Student: A histidine on one of the target's loops sits among residues from both antibody chains. The target is phosphoribosylglycinamide formyltransferase from Myxococcota: MSDDLLGRVRAIIEALPETSEKLSHGSPTWWGGKRTFATFHSGSYDEGRPGVWIKLPEGAQEDLIATDPDRFYRPKYLGHKGWVGVRLVPRANWAEVESLLVEGYTTVAPKRALDQLK

The starting binder is an antibody Fv: VH: QVQLVESGGGVVRPGRSLRLSCAASGFTSDIYQDNWVRQAPGKGLEWVAYIQSYNGKAYYRDSVKGRFTISRDDSKNTLYLQMNSLRTEDTAVYYCAREYYEYSSETGEPEPAYVWGLGTTVTVSS VL: DIVMTQSPLSLSVTPGEPASISCRSSQSLDDDFGMVLLDWYLQKPGHSPQLLIYLVSIRHSGVPDRFSGSGSGTEYTLKISRVEAEDVGVYYCMQDGPESSTFGQGTKLEIK

The predicted pose of the binder on its target:
Amino acid sequence: MSDDLLGRVRAIIEALPETSEKLSHGSPTWWGGKRTFATFHSGSYDEGRPGVWIKLPEGAQEDLIATDPDRFYRPKYLGHKGWVGVRLVPRANWAEVESLLVEGYTTVAPKRALDQLK
Amino acid sequence: QVQLVESGGGVVRPGRSLRLSCAASGFTSDIYQDNWVRQAPGKGLEWVAYIQSYNGKAYYRDSVKGRFTISRDDSKNTLYLQMNSLRTEDTAVYYCAREYYEYSSETGEPEPAYVWGLGTTVTVSS
Amino acid sequence: DIVMTQSPLSLSVTPGEPASISCRSSQSLDDDFGMVLLDWYLQKPGHSPQLLIYLVSIRHSGVPDRFSGSGSGTEYTLKISRVEAEDVGVYYCMQDGPESSTFGQGTKLEIK
Repeated sequence: MSDDLLGRVRAIIEALPETSEKLSHGSPTWWGGKRTFATFHSGSYDEGRPGVWIKLPEGAQEDLIATDPDRFYRPKYLGHKGWVGVRLVPRANWAEVESLLVEGYTTVAPKRALDQLK
Repeated sequence: QVQLVESGGGVVRPGRSLRLSCAASGFTSDIYQDNWVRQAPGKGLEWVAYIQSYNGKAYYRDSVKGRFTISRDDSKNTLYLQMNSLRTEDTAVYYCAREYYEYSSETGEPEPAYVWGLGTTVTVSS
Repeated sequence: DIVMTQSPLSLSVTPGEPASISCRSSQSLDDDFGMVLLDWYLQKPGHSPQLLIYLVSIRHSGVPDRFSGSGSGTEYTLKISRVEAEDVGVYYCMQDGPESSTFGQGTKLEIK
């Protein structure tokens, strides 16, 4: 149970239509249709702290970091594209993680998949 | 030491079957992806199939769908490729490969890591 | 499936001279602000493939800085600023998608 953070992220994403998961460059990575929106990191880019990187709309990264820099950070490689890092330790807010993952998904998913959420 | 060892190659006639095995040892990561990649004589690399470690979902190149099945036996730490209805164009060296991540000894940062086997040869001829 | 097309398929290079290999995808690998899952591999004679560049432009550890990657959309390039004898082999681009991966045909690099 100590490392089921990935399983919880996966369960949230698997409930969304037309998602895929593939290990990409050593990290679990998720598509909404044909576009990536999330990737899981076991702590390597954040002082050993596991996190999920999520593609969000312009401005959201900066707002989240300004609101809570203890939980949100600018991820390596993708931070310049507006992705946000979400720390899952010491204690994740799973309602918030779910909301952010859904928002990331809606940013990239095809219209037919978004229509299934209505 | 991490290692992948393929076996099960051979010479067969078209329409026959073979099962390839890939024995894994020394790995500690629970997050990985296993692949079969082939290389026909004098040709380039061609991805064949992959399977996720955590859910067992498998994906195939179009030309082998319905004929090939990738699978794993976790109790033996072994990857398989069942190849049915073999065709001459399936002739190749078949490699198994595992993708995971590890920390760079130079920087301490994570990066993708790949381990490849040495390959096993499949020849399909009349 | 996305088709990856490399050019040239063969290069013969004088040591110390530059080399450039291009890779074209049948559809864009780039979106507005997503990941571009495009890698470069080298298969040296008698060896397994080794990763050189991932995510278009990131050098794998131990890869000399004479190797660089760039590109966007449907066009991607691997450059070697000064070819050395140890660079001989076949270079592949590879794209990673949600349900499949695709290699280019390979580019054989030889020393003149």

How is that histidine held?

Tutor: His25 touches L:Asp39, L:Tyr54, L:Leu55 and H:Pro112, among others, while nearby Lys22 meets CDR-L3. H: and L: mark the binder's heavy and light chains, target residues have no prefix, and numbering is sequential along each chain. Every structure and outcome here comes from computational prediction, and no binding has been measured.

Student: L:Gly34 in CDR-L1 hydrogen-bonds to Lys81 through its backbone. Does L:Gly34Trp undermine what the starting design does well?

Tutor: Yes, it undermines predicted binding. Tryptophan keeps that bond and lies against Arg35, but L:Asp31 loses its salt bridge to the same arginine. The large ring may intrude on that pairing. The starting design remains the current lead.

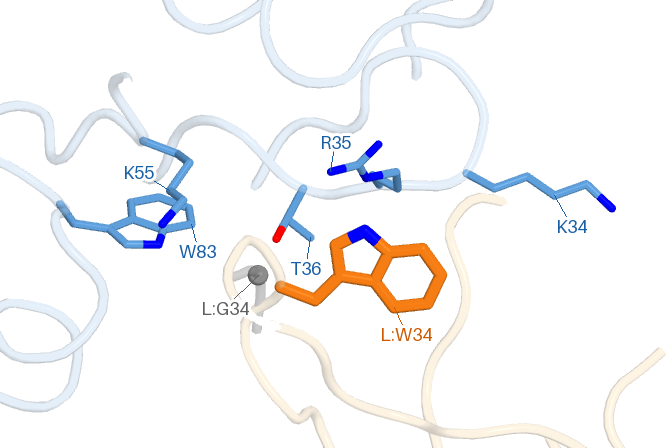
L:Gly34Trp near Arg35, Lys55 and Trp83, with the old residue gray, the new one orange and the target blue. The close-ups each come from a single predicted structure, whose polar contacts are dashed; a bond that most other predictions lack is treated as absent in the text.

Student: H:Glu99 in CDR-H3 touches Leu23 and hydrogen-bonds to the backbone of His25 and Gly26. What happens to binding with H:Glu99Asp?

Tutor: It is predicted to improve, and this mutant becomes the current lead. Aspartate keeps the same partners, while L:Asp31 loses Arg35, so the contacts don't explain the gain. Perhaps a shorter acid fits against the target loop with less strain.

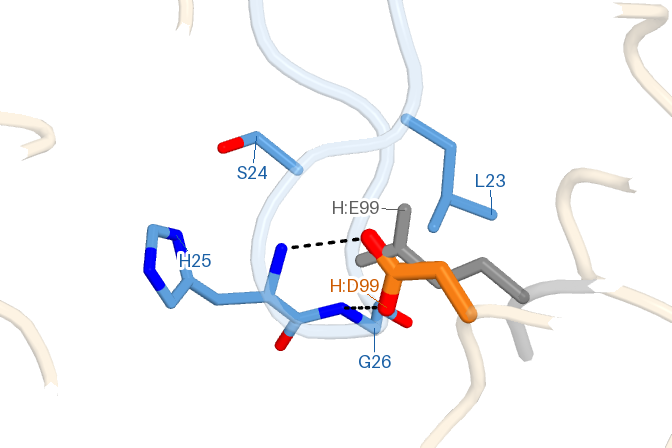
H:Glu99Asp beside Leu23, His25 and Gly26.

Student: L:Pro98 in CDR-L3 rests on Trp31. How would you sort L:Pro98Asp: stronger binder, weaker binder or no change?

Tutor: A much weaker binder in the prediction, so proline stays. Aspartate only grazes Lys22 and Trp31, and neighboring L:Gly97 loses its backbone bond to Lys22. Proline probably both shapes the turn and offers the tryptophan a nonpolar surface.

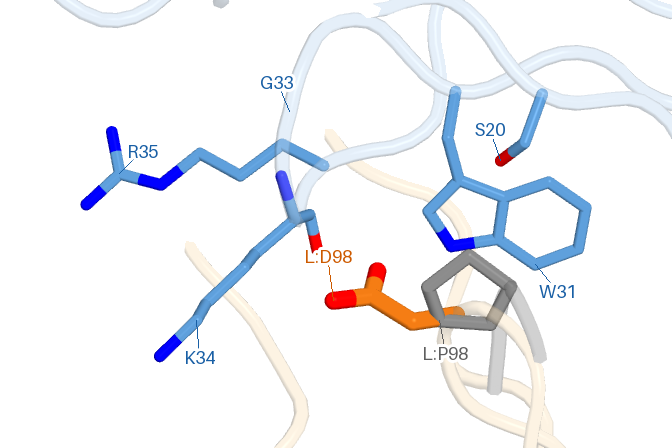
L:Pro98Asp with Ser20, Trp31 and Arg35.

Student: H:Gln33 in CDR-H1 lies against Lys22 and Leu23. Does H:Gln33Arg undermine the current lead?

Tutor: Yes, modelled binding weakens, and the swap is dropped. Arginine brings a positive charge close to Lys22, which gains a hydrogen bond with H:Tyr50 but loses the one with L:Ser101. Repulsion likely unsettles the lysine.

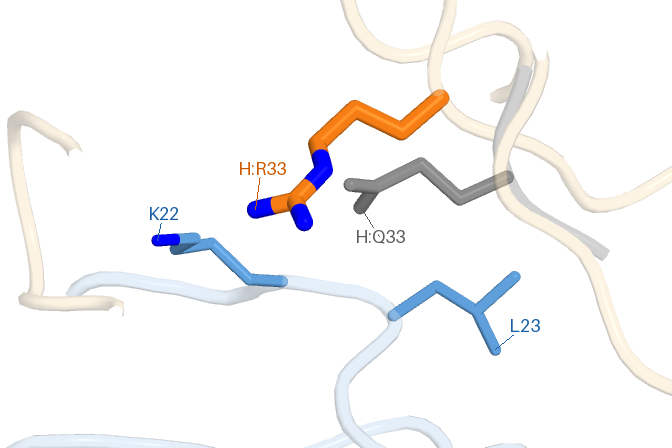
H:Gln33Arg next to Lys22 and Leu23.

Student: L:Leu55 in CDR-L2 touches His25 and Tyr77. What happens if we go with L:Leu55Ile?

Tutor: Computed binding gets weaker, so leucine stays. Isoleucine retains His25 but loses Tyr77. Branching closer to the backbone may suit this spot less well, even at the same size.

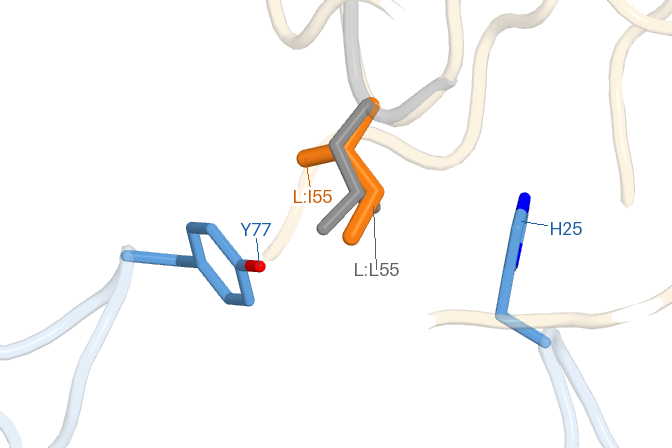
L:Leu55Ile with His25 and Tyr77.

Student: L:Gly97 bonds to Lys22 through its backbone. Which bin does L:Gly97Ala go in: stronger, weaker or unchanged?

Tutor: About unchanged by prediction, and the current lead stands. The backbone bond survives, so a methyl group seems to fit. L:Asp31 regains its Arg35 salt bridge while L:Leu55 slips off His25 and Tyr77, changes that may offset each other.

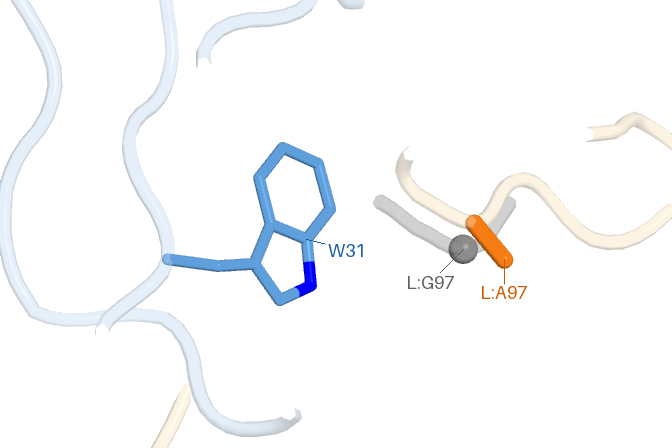
L:Gly97Ala near Trp31.

Student: L:Phe33 in CDR-L1 makes a backbone hydrogen bond to Trp83. Does L:Phe33Gly undermine the interface?

Tutor: No, it builds on it, with better predicted binding, and this mutant is now the current lead. Glycine makes the same bond and no other contacts shift, so the cause is unclear. The ring has no steady partner, and removing it may let the loop settle more easily.

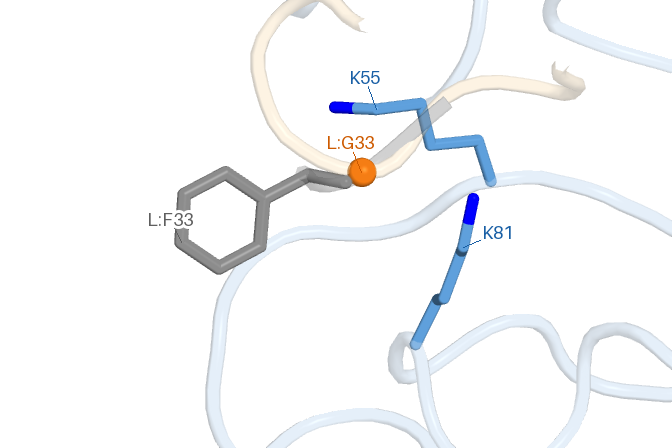
L:Phe33Gly near Lys55 and Lys81.

Student: L:Asp96 in CDR-L3 forms a salt bridge with Lys22 and a hydrogen bond with Ser24. What does L:Asp96Trp do to binding?

Tutor: Predicted binding gets far weaker, so aspartate stays. Tryptophan leans on Lys22 but replaces neither polar interaction. CDR-H3 also loses contacts, including the salt bridge from H:Glu109 to Lys76. Lost charge pairing and added bulk probably both contribute.

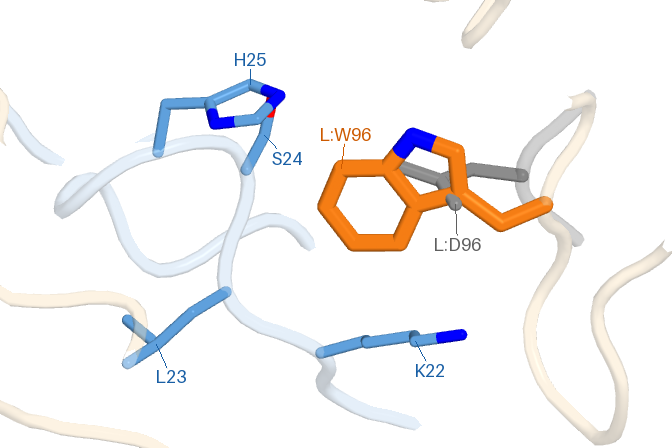
L:Asp96Trp beside Lys22, Ser24 and His25.

Student: H:Tyr114 in CDR-H3 only brushes His25. Is H:Tyr114Asp a stronger binder, a weaker one or neither?

Tutor: Neither, as modelled, and it isn't carried forward. Aspartate finds no lasting partner on the target. Some light-chain contacts with Tyr77 and Ser24 disappear and H:Ile31 meets Leu23, but this position itself appears peripheral.

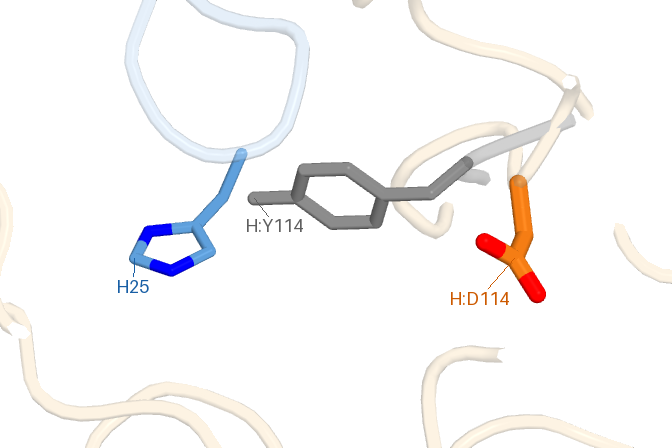
H:Tyr114Asp with His25.

Student: H:Asp99 touches Leu23 and holds the backbone of His25 and Gly26. Does H:Asp99Phe undermine that?

Tutor: Yes, expected binding falls sharply, and the swap is dropped. Phenylalanine hardly reaches Leu23, and its ring cannot make those hydrogen bonds. This stretch of target backbone seems to need a compact polar partner.

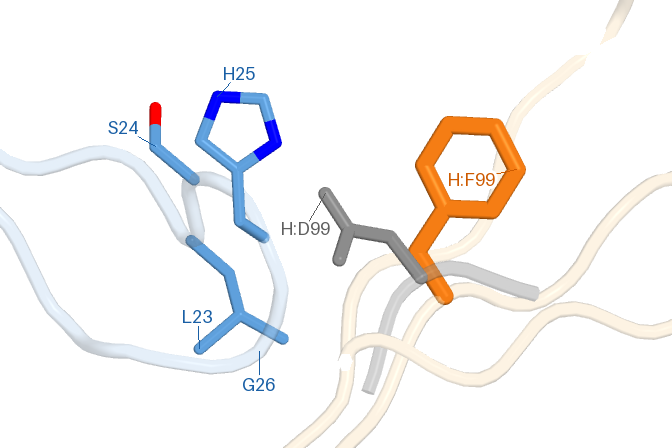
H:Asp99Phe alongside Leu23, His25 and Gly26.

Student: Starting from that same aspartate and its backbone bonds, what happens with H:Asp99Asn?

Tutor: Binding is predicted to weaken, so aspartate stays. Asparagine keeps Leu23 and the Gly26 bond but loses the His25 bond. A carboxylate accepts hydrogen bonds on both oxygens, whereas an amide trades one for a donor. Together with glutamate and phenylalanine, this suggests that short reach and an acidic group both matter.

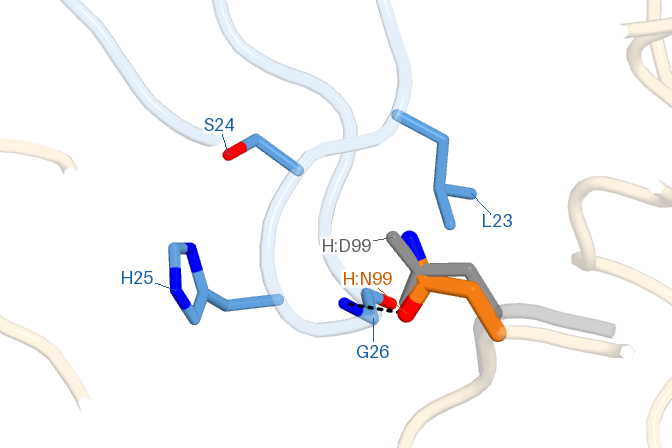
H:Asp99Asn with Leu23, His25 and Gly26.

Student: Back to L:Pro98, resting on Trp31. Sort L:Pro98Val: stronger, weaker or no change?

Tutor: Weaker, the prediction says, and proline is retained. Valine still touches Trp31 and adds Ser20, though L:Leu55 loses Tyr77. Since both an acid and a nonpolar replacement fall short, proline's constraint on the backbone probably counts.

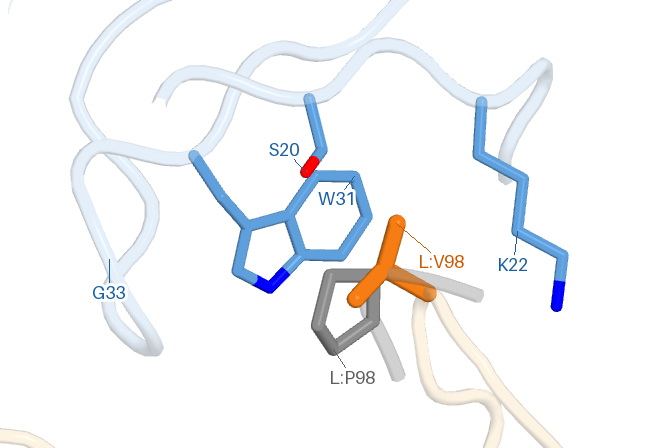
L:Pro98Val among Ser20, Lys22 and Trp31.

Student: H:Tyr101 in CDR-H3 sits against Gly26 and Ser44. Does H:Tyr101Leu undermine what the current lead does well?

Tutor: No, it builds on it: computed binding improves, and this mutant becomes the current lead. Leucine settles against Tyr45 instead, and H:Tyr103 gains a hydrogen bond to Ser44. The smaller nonpolar side chain may suit Tyr45's ring while leaving room for that bond.

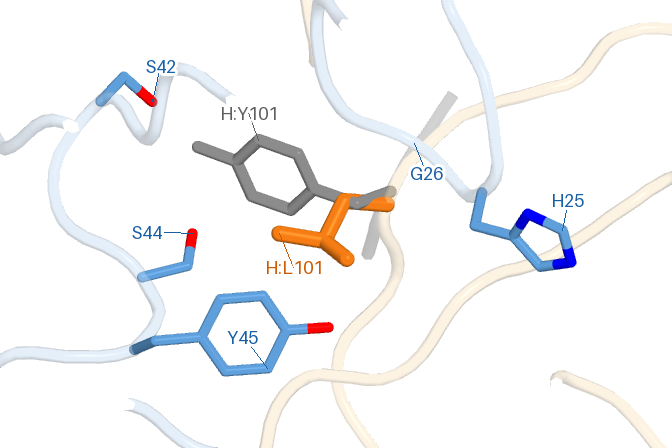
H:Tyr101Leu near Gly26, Ser44 and Tyr45.

Student: H:Thr107, also in CDR-H3, has no steady contact with the target. What happens if we go with H:Thr107Ser?

Tutor: Nothing really; predicted binding is roughly unchanged, and threonine stays. Serine doesn't engage the target either, so the missing methyl group probably matters little.

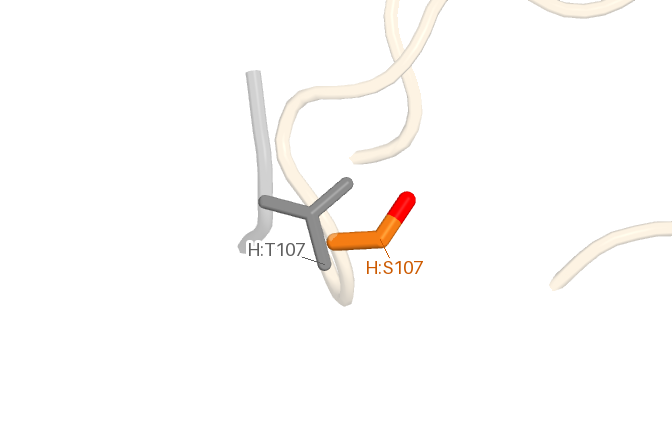
H:Thr107Ser, with no target residue close enough to be drawn.

Student: L:Met35 in CDR-L1 touches Thr36, Thr39, Leu78 and Trp83, and its backbone bonds to Thr36. Where does L:Met35Phe belong: stronger, weaker or no change?

Tutor: No real change is predicted, so methionine stays. Phenylalanine loses Trp83 but keeps the rest, including the backbone bond. This patch seems to accept either large nonpolar side chain.

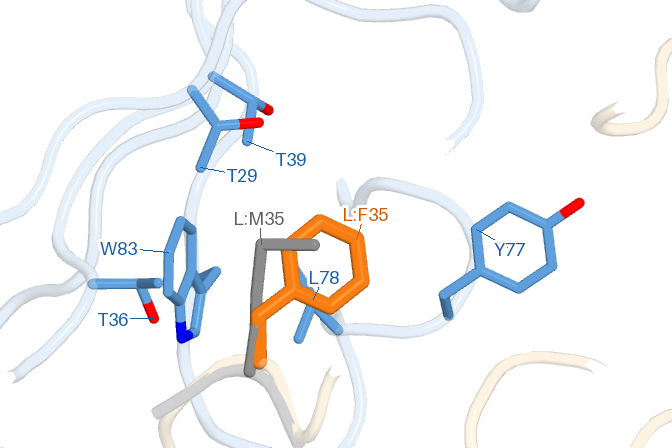
L:Met35Phe among Thr36, Thr39, Leu78 and Trp83.

Student: Which design ranks best overall?

Tutor: The mutant H:Glu99Asp/H:Tyr101Leu/L:Phe33Gly. It is predicted to bind far better than the starting design, and its interface is modelled with confidence. Its sequence is: VH: QVQLVESGGGVVRPGRSLRLSCAASGFTSDIYQDNWVRQAPGKGLEWVAYIQSYNGKAYYRDSVKGRFTISRDDSKNTLYLQMNSLRTEDTAVYYCARDYLEYSSETGEPEPAYVWGLGTTVTVSS VL: DIVMTQSPLSLSVTPGEPASISCRSSQSLDDDGGMVLLDWYLQKPGHSPQLLIYLVSIRHSGVPDRFSGSGSGTEYTLKISRVEAEDVGVYYCMQDGPESSTFGQGTKLEIK

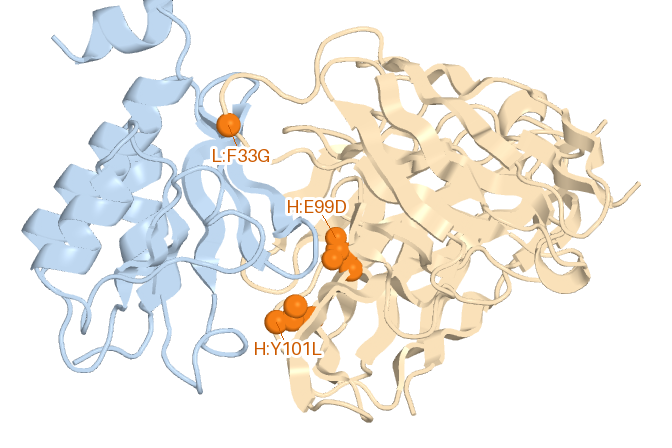
The whole final complex, with the target pale blue, the binder pale orange and the side chains that differ from the start as orange spheres.

Student: So what does this target want from a binder?

Tutor: The predictions favor short acids facing the stretch from Lys22 to Gly26: L:Asp96 pairing with Lys22, and H:Asp99 accepting hydrogen bonds from the backbone of His25 and Gly26. L:Asp39 also bonds to His25, though no swap tests it.

Around that polar center, they favor nonpolar side chains of particular shapes: L:Pro98 on Trp31, L:Leu55 spanning His25 and Tyr77, and H:Leu101 on Tyr45. CDR-L1 makes many of its bonds through the backbone, and L:Gly33 and L:Gly34 fare better than the aromatics compared with them, while methionine or phenylalanine can cover the Leu78 patch.

They disfavor a positive charge beside Lys22, bulky rings in place of the central acids, even a neutral amide in place of H:Asp99, and giving up the proline that meets Trp31.